# Design review: a minibinder for the terminase small subunit

The target is the terminase small subunit from Enterobacteriaceae.

Target sequence: MMLKDLALIYGYDISVISRWQSEGLDLSAPDADVYKWVVENKITPLRKSDPALKSEKLREEIRLTKARADQQEIETKLTIGEVVYVNEVADELAAYCSRIRQSFRTLPVQAYMELSKVGDDGMAIKNKLQEYIDDKLLELGDFKYEERFNNETNEDIQSGESGDNSASQNPPE

Starting binder: MSRRRRERIEELIERLEELVKELDDLIDETEEYVMKFAREKGHPVENEEVEEFVEERMERLPRVFAKFRRIAR

Folding the sequences together gives this model.
């Protein structure tokens, strides 16, 4: 068997085949033994091992696993109220501010009309105004962002839980 | 007596109008500040961070509301 014959058959450079002679290739052996040596020592190990591809696949699997774990952690923290989306806070606060504007812009005119109906007593005027202000502030309510988001986030769990609360967090009473 | 009552009512209403303007200005500031915060924090943040933000901005509203409650004083 000649070096050039093996180079042609396996598609390697002659210098590669020549180096194999120093690694145990015996070209003076029967051709079947030469082919056996090449398969066992050079071809089969290449087919069984691709550490670069295996490493790349493992790195990708680690990256995807981490991304999924991070997403699960965010979903869990949202569910238990440890984190919130800032846009939802901003929308809720804007809605509260809008309610304040709507309620209070007409307040001086409405108060004037109500106080004009009260009798002669200056104390009655003061008491009526104070009652009116207190009623307006009670009607407005407080901004309960944290209580709302904690409860509303937990309401989303209702699709994943059985036998628990209603969509409305508050008891109706 | 009717004139004195009207003058007293008008005086109280004038104070109300001043407080409504103060409240309206505060709301404008709050809305601007909230919009800046939302733009800078476009992802989930810890509830404690948002709680501090809300407390810092919203503590001024109760103070204005307290002025409304004292207006007849």
């Amino acid at each position: 068997m000649m070096l050039k014959d093996l180079a042609l058959i396996y598609g390697y450079d002659i210098s590669v085949i020549s180096r194999w002679q120093s690694e145990g290739l015996d070209l003076s052996a029967p051709d079947a033994d030469v082919y056996k040596w090449v398969v066992e020592n050079k071809i089969t190990p290449l087919r069984k091992s691709d550490p670069a591809l295996k490493s790349e696949k493992l790195r990708e699997e680690i990256r995807l696993t981490k991304a999924r774990a991070d997403q699960q952690e965010i979903e869990t923290k949202l569910t238990i109220g440890e984190v919130v989306y800032v846009n939802e806070v901003a929308d809720e606060l804007a809605a509260y501010c809008s309610r304040i504007r709507q309620s209070f812009r007409t307040l001086p005119v409405q108060a004037y009309m109500e106080l004009s109906k009260v009798g002669d007593d200056g104390m009655a005027i003061k008491n009526k105004l104070q009652e009116y202000i207190d009623d307006k502030l009670l009607e407005l309510g407080d901004f309960k962002y944290e209580e709302r988001f904690n409860n509303e986030t937990n309401e989303d769990i209702q699709s994943g839980e059985s036998g628990d609360n209603s969509a409305s967090q508050n008891p109706p009473e | 007596m009717s004139r004195r009552r009207r003058e007293r009512i008008e005086e109280l209403i004038e104070r109300l109008e001043e407080l409504v303007k103060e409240l309206d200005d505060l709301i404008d500031e709050t809305e601007e500040y909230v919009m800046k915060f939302a733009r800078e924090k476009g992802h989930p943040v810890e509830n404690e961070e948002v709680e501090e933000f809300v407390e810092e901005r919203m503590e001024r509203l109760p103070r204005v509301f307290a002025k409304f409650r004292r207006i007849a004083r």

All structures and outcomes here are computed, and none has been measured in the laboratory.

## The second helix and the N-terminal patch

The first candidate, V54I/F65I, is predicted to bind about as tightly as the starting design, which remains the incumbent. Both mutations lie in the binder's second helix. Position 54 trades target F143 for Y145. Binder F65 spans target I100, F104, L137 and L140, whereas the smaller isoleucine reaches only L137. Binder L16 also picks up target P108, but the contacts do not explain why losing the ring costs so little.

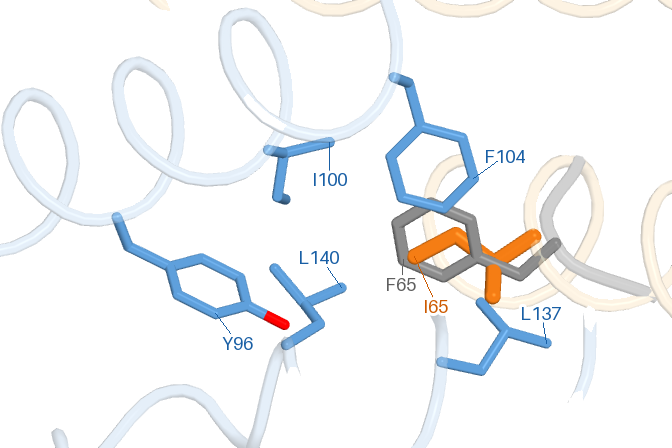
Binder mutation F65I, with the old side chain in gray, the new one in orange, and target Y96, I100, F104, L137 and L140 in blue. Dashes in these pictures mark polar contacts in a single prediction; only those that persist from model to model count as bonds in the text.

L12F/E51I leaves predicted binding essentially unchanged. On the first helix, binder L12 touches target L129, and phenylalanine extends that contact to I125 and K126. On the second, isoleucine removes a negative charge near target E146 but finds no lasting partner. Broader packing and less repulsion look favorable, yet together they bring no clear gain.

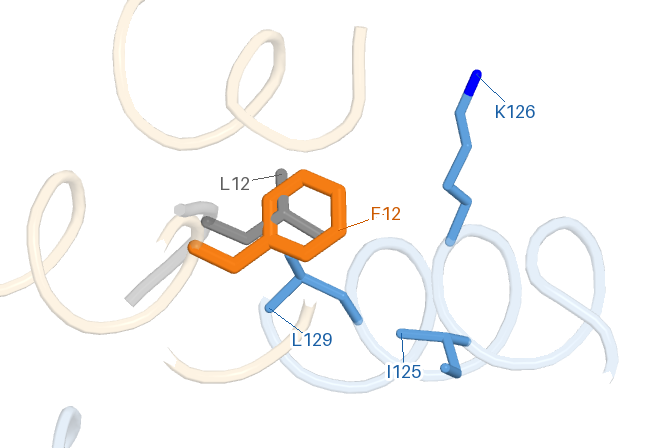
Binder L12F beside target I125, K126 and L129.

With L12V/R73E, modelled affinity again holds level. The shorter valine still reaches target L129. The binder's last residue only grazes target K126 with either charge, probably too loosely for the reversal to matter.

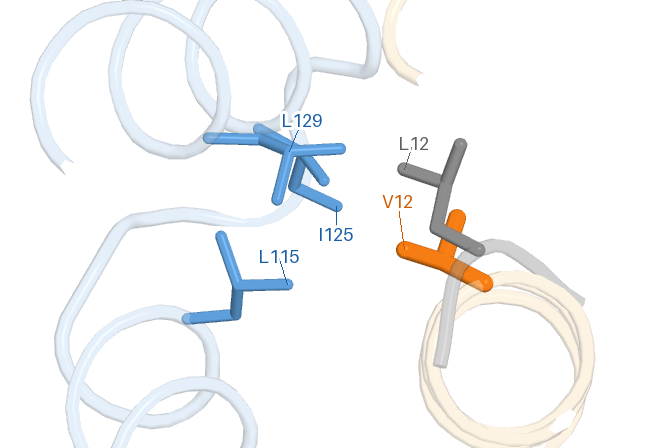
Binder L12V with target L115, I125 and L129.

## The charged patch, the strand and the central face

D28S/H43R makes no appreciable difference to predicted binding. Binder D28, on the first helix, forms a salt bridge with target R101, and serine replaces it with a hydrogen bond. Binder D24 and E31 also pair with that arginine, which may cushion the change. Loop position 43 stays peripheral, brushing target V86 instead of V84 and Y85.

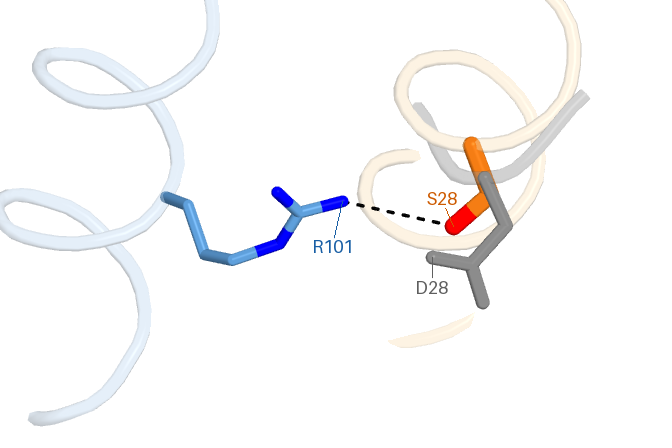
Binder D28S next to target R101.

The candidate K41E/N47S is expected to bind much like the incumbent. Glutamate at the end of the first helix rests against target V86, as lysine does. At the start of the second helix, binder N47 hydrogen-bonds to the backbone of target G81 and E82, bonds to Y145 and N150, and touches V84. Serine keeps only the bonds to G81 and E82. Binder D24 also loses its salt bridge to target R105, while binder E51 and V54 gain target F149, possibly compensating.

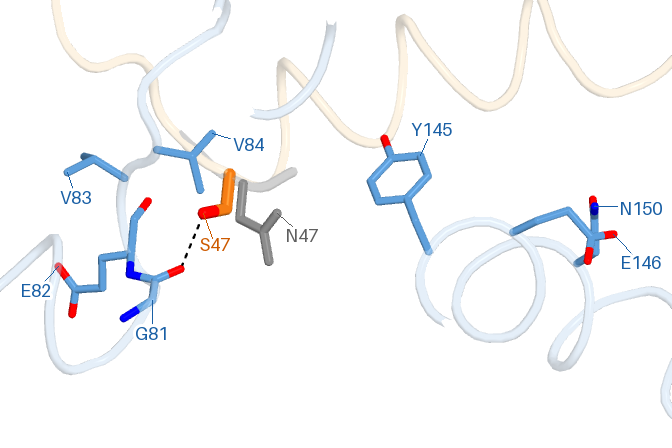
Binder N47S among target G81, E82, V84, Y145 and N150.

L23V/V54P is predicted to bind far more weakly. No reliable complex emerges, so the new contacts are unknown. In the incumbent, binder L23 on the first helix lies against target I100 and F104, and binder V54 meets target F143. Valine shortens a central side chain, while proline lacks the backbone hydrogen-bond donor that a helix needs. A disrupted second helix is plausible, but neither mutation is tested alone.

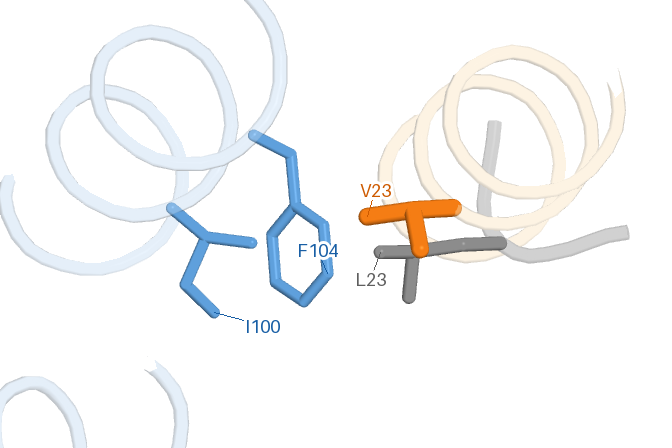
Binder L23V with target I100 and F104.

For E31Y/A38M, computed binding is on a par with the incumbent. Both sites are on the first helix. Tyrosine gives up the salt bridge to target R101, keeps C97, and adds packing against A94 and hydrogen bonds to the backbone of A94 and S98. Methionine settles onto target V86, N87 and A90, which alanine scarcely reaches, while binder K41 loses its contact there. The gains and losses may cancel.

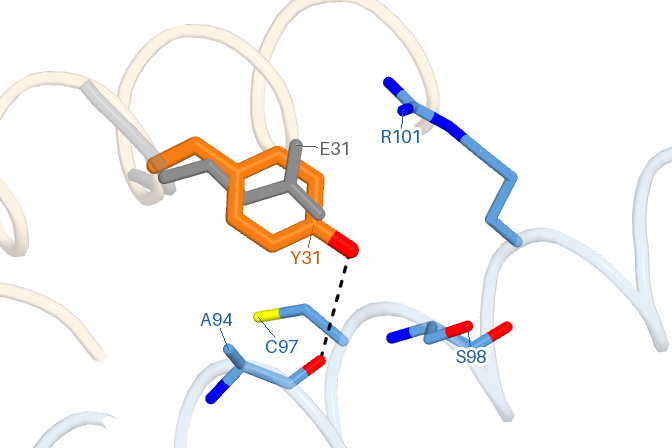
Binder E31Y near target A94, C97, S98 and R101.

E31D/K41W also leaves predicted affinity about where it is. Aspartate preserves the salt bridge to target R101 but no longer touches C97. Tryptophan meets target V86 just as lysine and glutamate do, suggesting that binder position 41 is permissive. Elsewhere, binder P44 gains target I74, and binder D24 loses target R105.

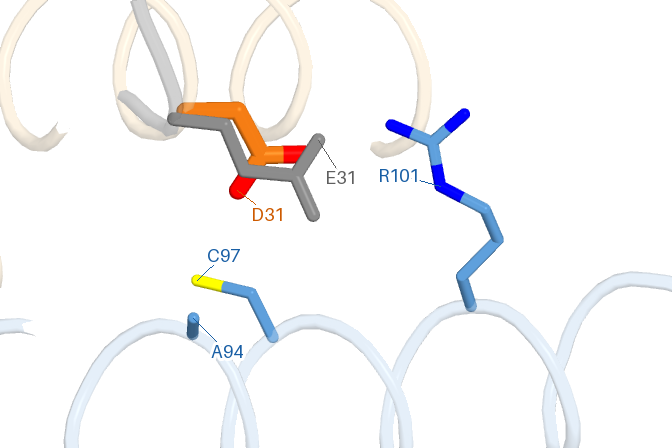
Binder E31D with target A94, C97 and R101.

With L23W/V50L, the binder is predicted to bind much more weakly. Tryptophan retains target I100 and F104. In the second helix, binder V50 touches target V84, V89 and Y145, but leucine holds only V89. Although some contacts appear elsewhere, binder I27 loses target I100, and binder M58 loses target L93 and Y96. Extra bulk at either site may be prying the central surfaces apart.

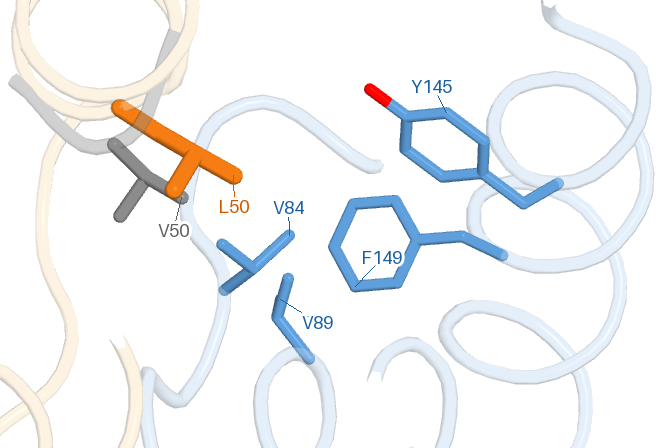
Binder V50L among target V84, V89, Y145 and F149.

## Along the second helix

R6D/F68R brings a large drop in predicted affinity, and the binder cannot be placed with confidence. In the incumbent, R6 on the first helix only skims target Y112, whereas F68 on the second lies against target F104. Putting a charge into that hydrophobic contact seems the likelier cause, though R6D may contribute.

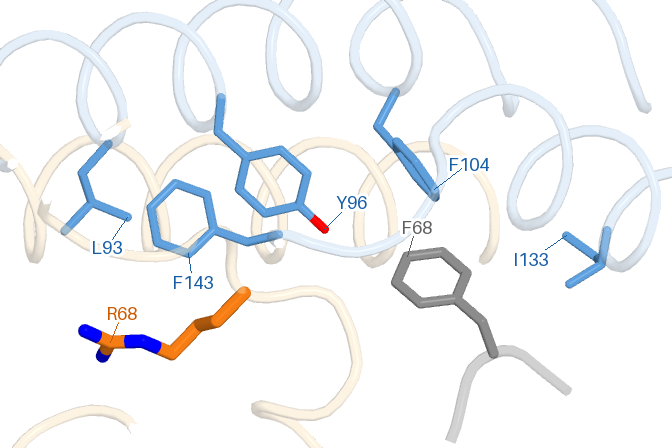
Binder F68R laid onto the earlier design's pose, with target L93, Y96, F104, I133 and F143.

E51Y/L61S is likewise predicted to bind far more weakly, with no dependable bound structure. Tyrosine removes the like charge near target E146, as isoleucine does without evident harm. Binder L61 makes only glancing contact with target Y96 and I100, so the contacts explain little. The leucine may support the binder's own core in a way that small, polar serine cannot, but the bulky tyrosine could also be responsible.

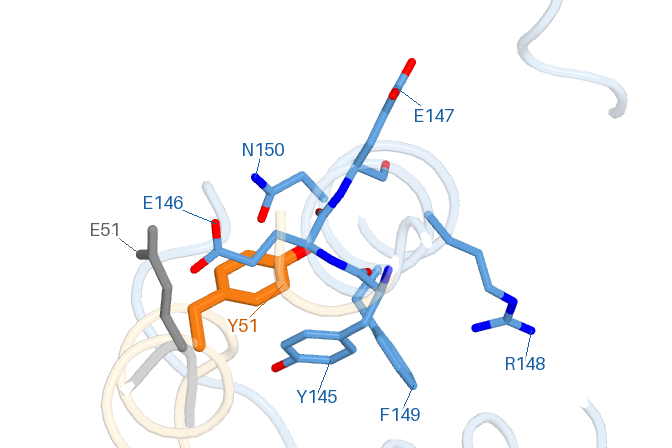
Binder E51Y laid onto the earlier design's pose, beside target Y145 through N150.

Modelled binding stays about the same for E51D/M58L. The shorter aspartate no longer sits close to target E146 and lightly brushes Y145 and R148. Leucine at binder position 58 keeps target L93 and exchanges Y96 for F149, apparently an adequate hydrophobic substitute. The starting design is still the incumbent.

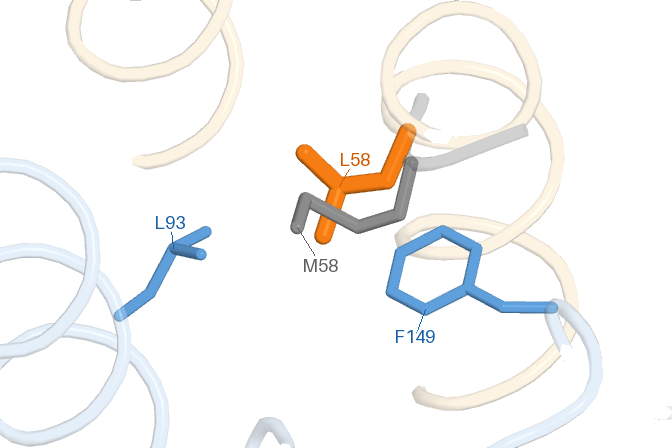
Binder M58L with target L93 and F149, the old binder laid onto the new pose.

## The first helix and the strand region

M1F/L12W is predicted to bind more tightly and becomes the incumbent. Binder M1 has no stable partner, whereas phenylalanine lies against target S116 and G119. Tryptophan keeps target L129 and adds K126. Binder L16 also gains target P108, while binder E46 comes near the like charge of target E82. Wider aromatic coverage may explain the gain, but neither mutation can take sole credit. Phenylalanine at position 12 also reaches target K126 without a gain, so that contact alone seems insufficient.

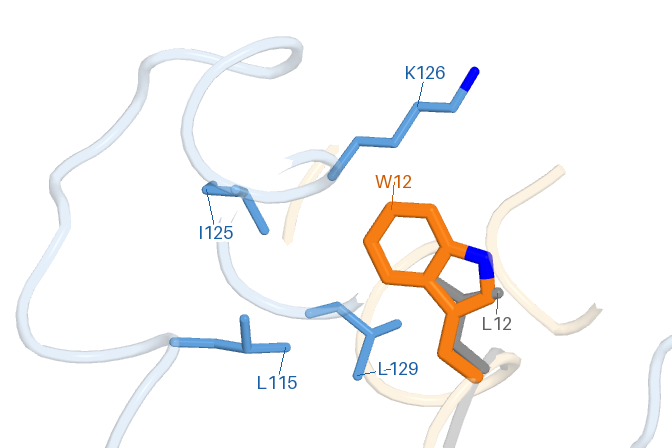
Binder L12W with target L115, I125, K126 and L129, the old binder laid onto the new pose.

Adding P44I/V50A gives a candidate predicted to bind more tightly still, and both mutations carry forward. In the binder's short strand, isoleucine keeps target Y85 and trades V83 for I74. Neighboring binder H43 gains a backbone hydrogen bond with target V86, consistent with isoleucine suiting a strand better than proline. Alanine touches target V89 and Y145, where the incumbent's valine touches V84 and V89. Binder T30 and F37 gain target C97 and V89, respectively, and the repulsion at target E82 disappears. A smaller residue 50 may allow closer seating, which would fit the V50L result, although neither substitution is isolated.

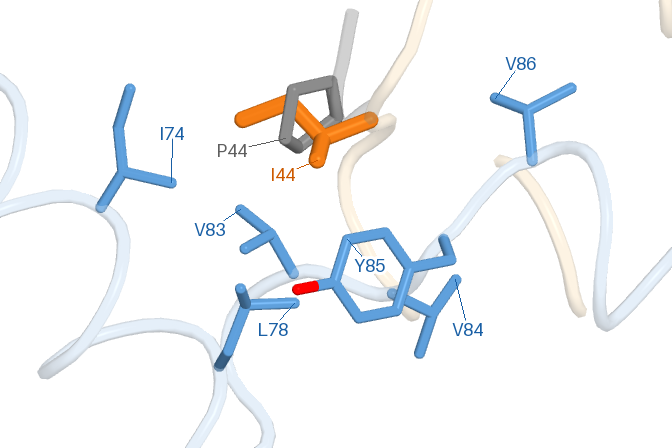
Binder P44I near target I74, L78 and V83 through V86.

Against this incumbent, I13V/V34I produces no clear change in predicted binding and is not kept. On the first helix, valine retains target P108 and Y112 but loses A111, while isoleucine at position 34 meets the same target A90 and L93. These sites seem to tolerate modest changes in hydrophobic size.

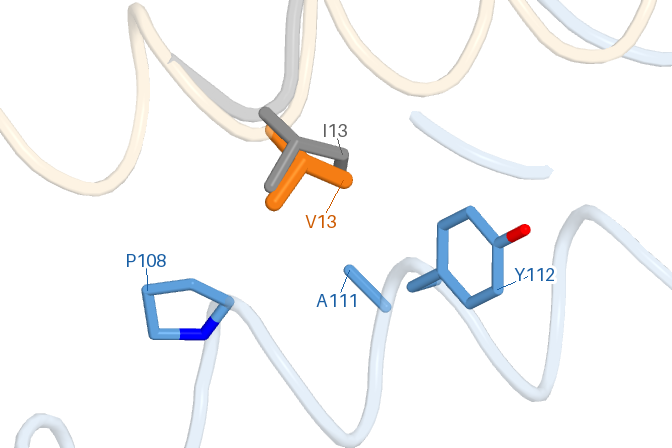
Binder I13V beside target P108, A111 and Y112.

## The whole interface

The best design overall carries M1F/L12W/P44I/V50A. It is predicted to bind more tightly than the start, and its interface is modelled with confidence.

Final binder: FSRRRRERIEEWIERLEELVKELDDLIDETEEYVMKFAREKGHIVENEEAEEFVEERMERLPRVFAKFRRIAR

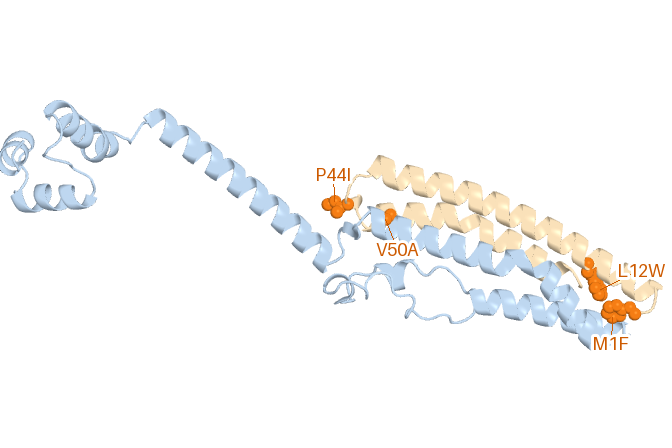
The final complex, with the target in pale blue, the binder in pale orange, and the side chains changed by M1F/L12W/P44I/V50A as orange spheres.

The predictions favor a long hydrophobic face. Binder I9, I13, L16, V20, L23, I27 and V34 follow the target from L115 to A90, while binder M58, L61, F65 and F68 cover target L93, Y96, I100, F104 and L137. Acidic binder residues at 24, 28 and 31 surround target R101, though the salt bridge from either 28 or 31 appears replaceable.

The predicted gains come from aromatic residues at binder positions 1 and 12 together, and from a strand-friendly isoleucine at 44 combined with a small residue at 50. Nearby, binder H43, V45 and N47 pair with the backbone of target V86, V84 and E82. Binder positions 41 and 73 appear tolerant of charge reversal.

The predictions disfavor candidates with proline inside the second helix, added bulk at 23 and 50, serine at 61 or arginine at 68. Each warning rests on a double mutation, but together they argue for intact helices and a closely fitting, nonpolar center.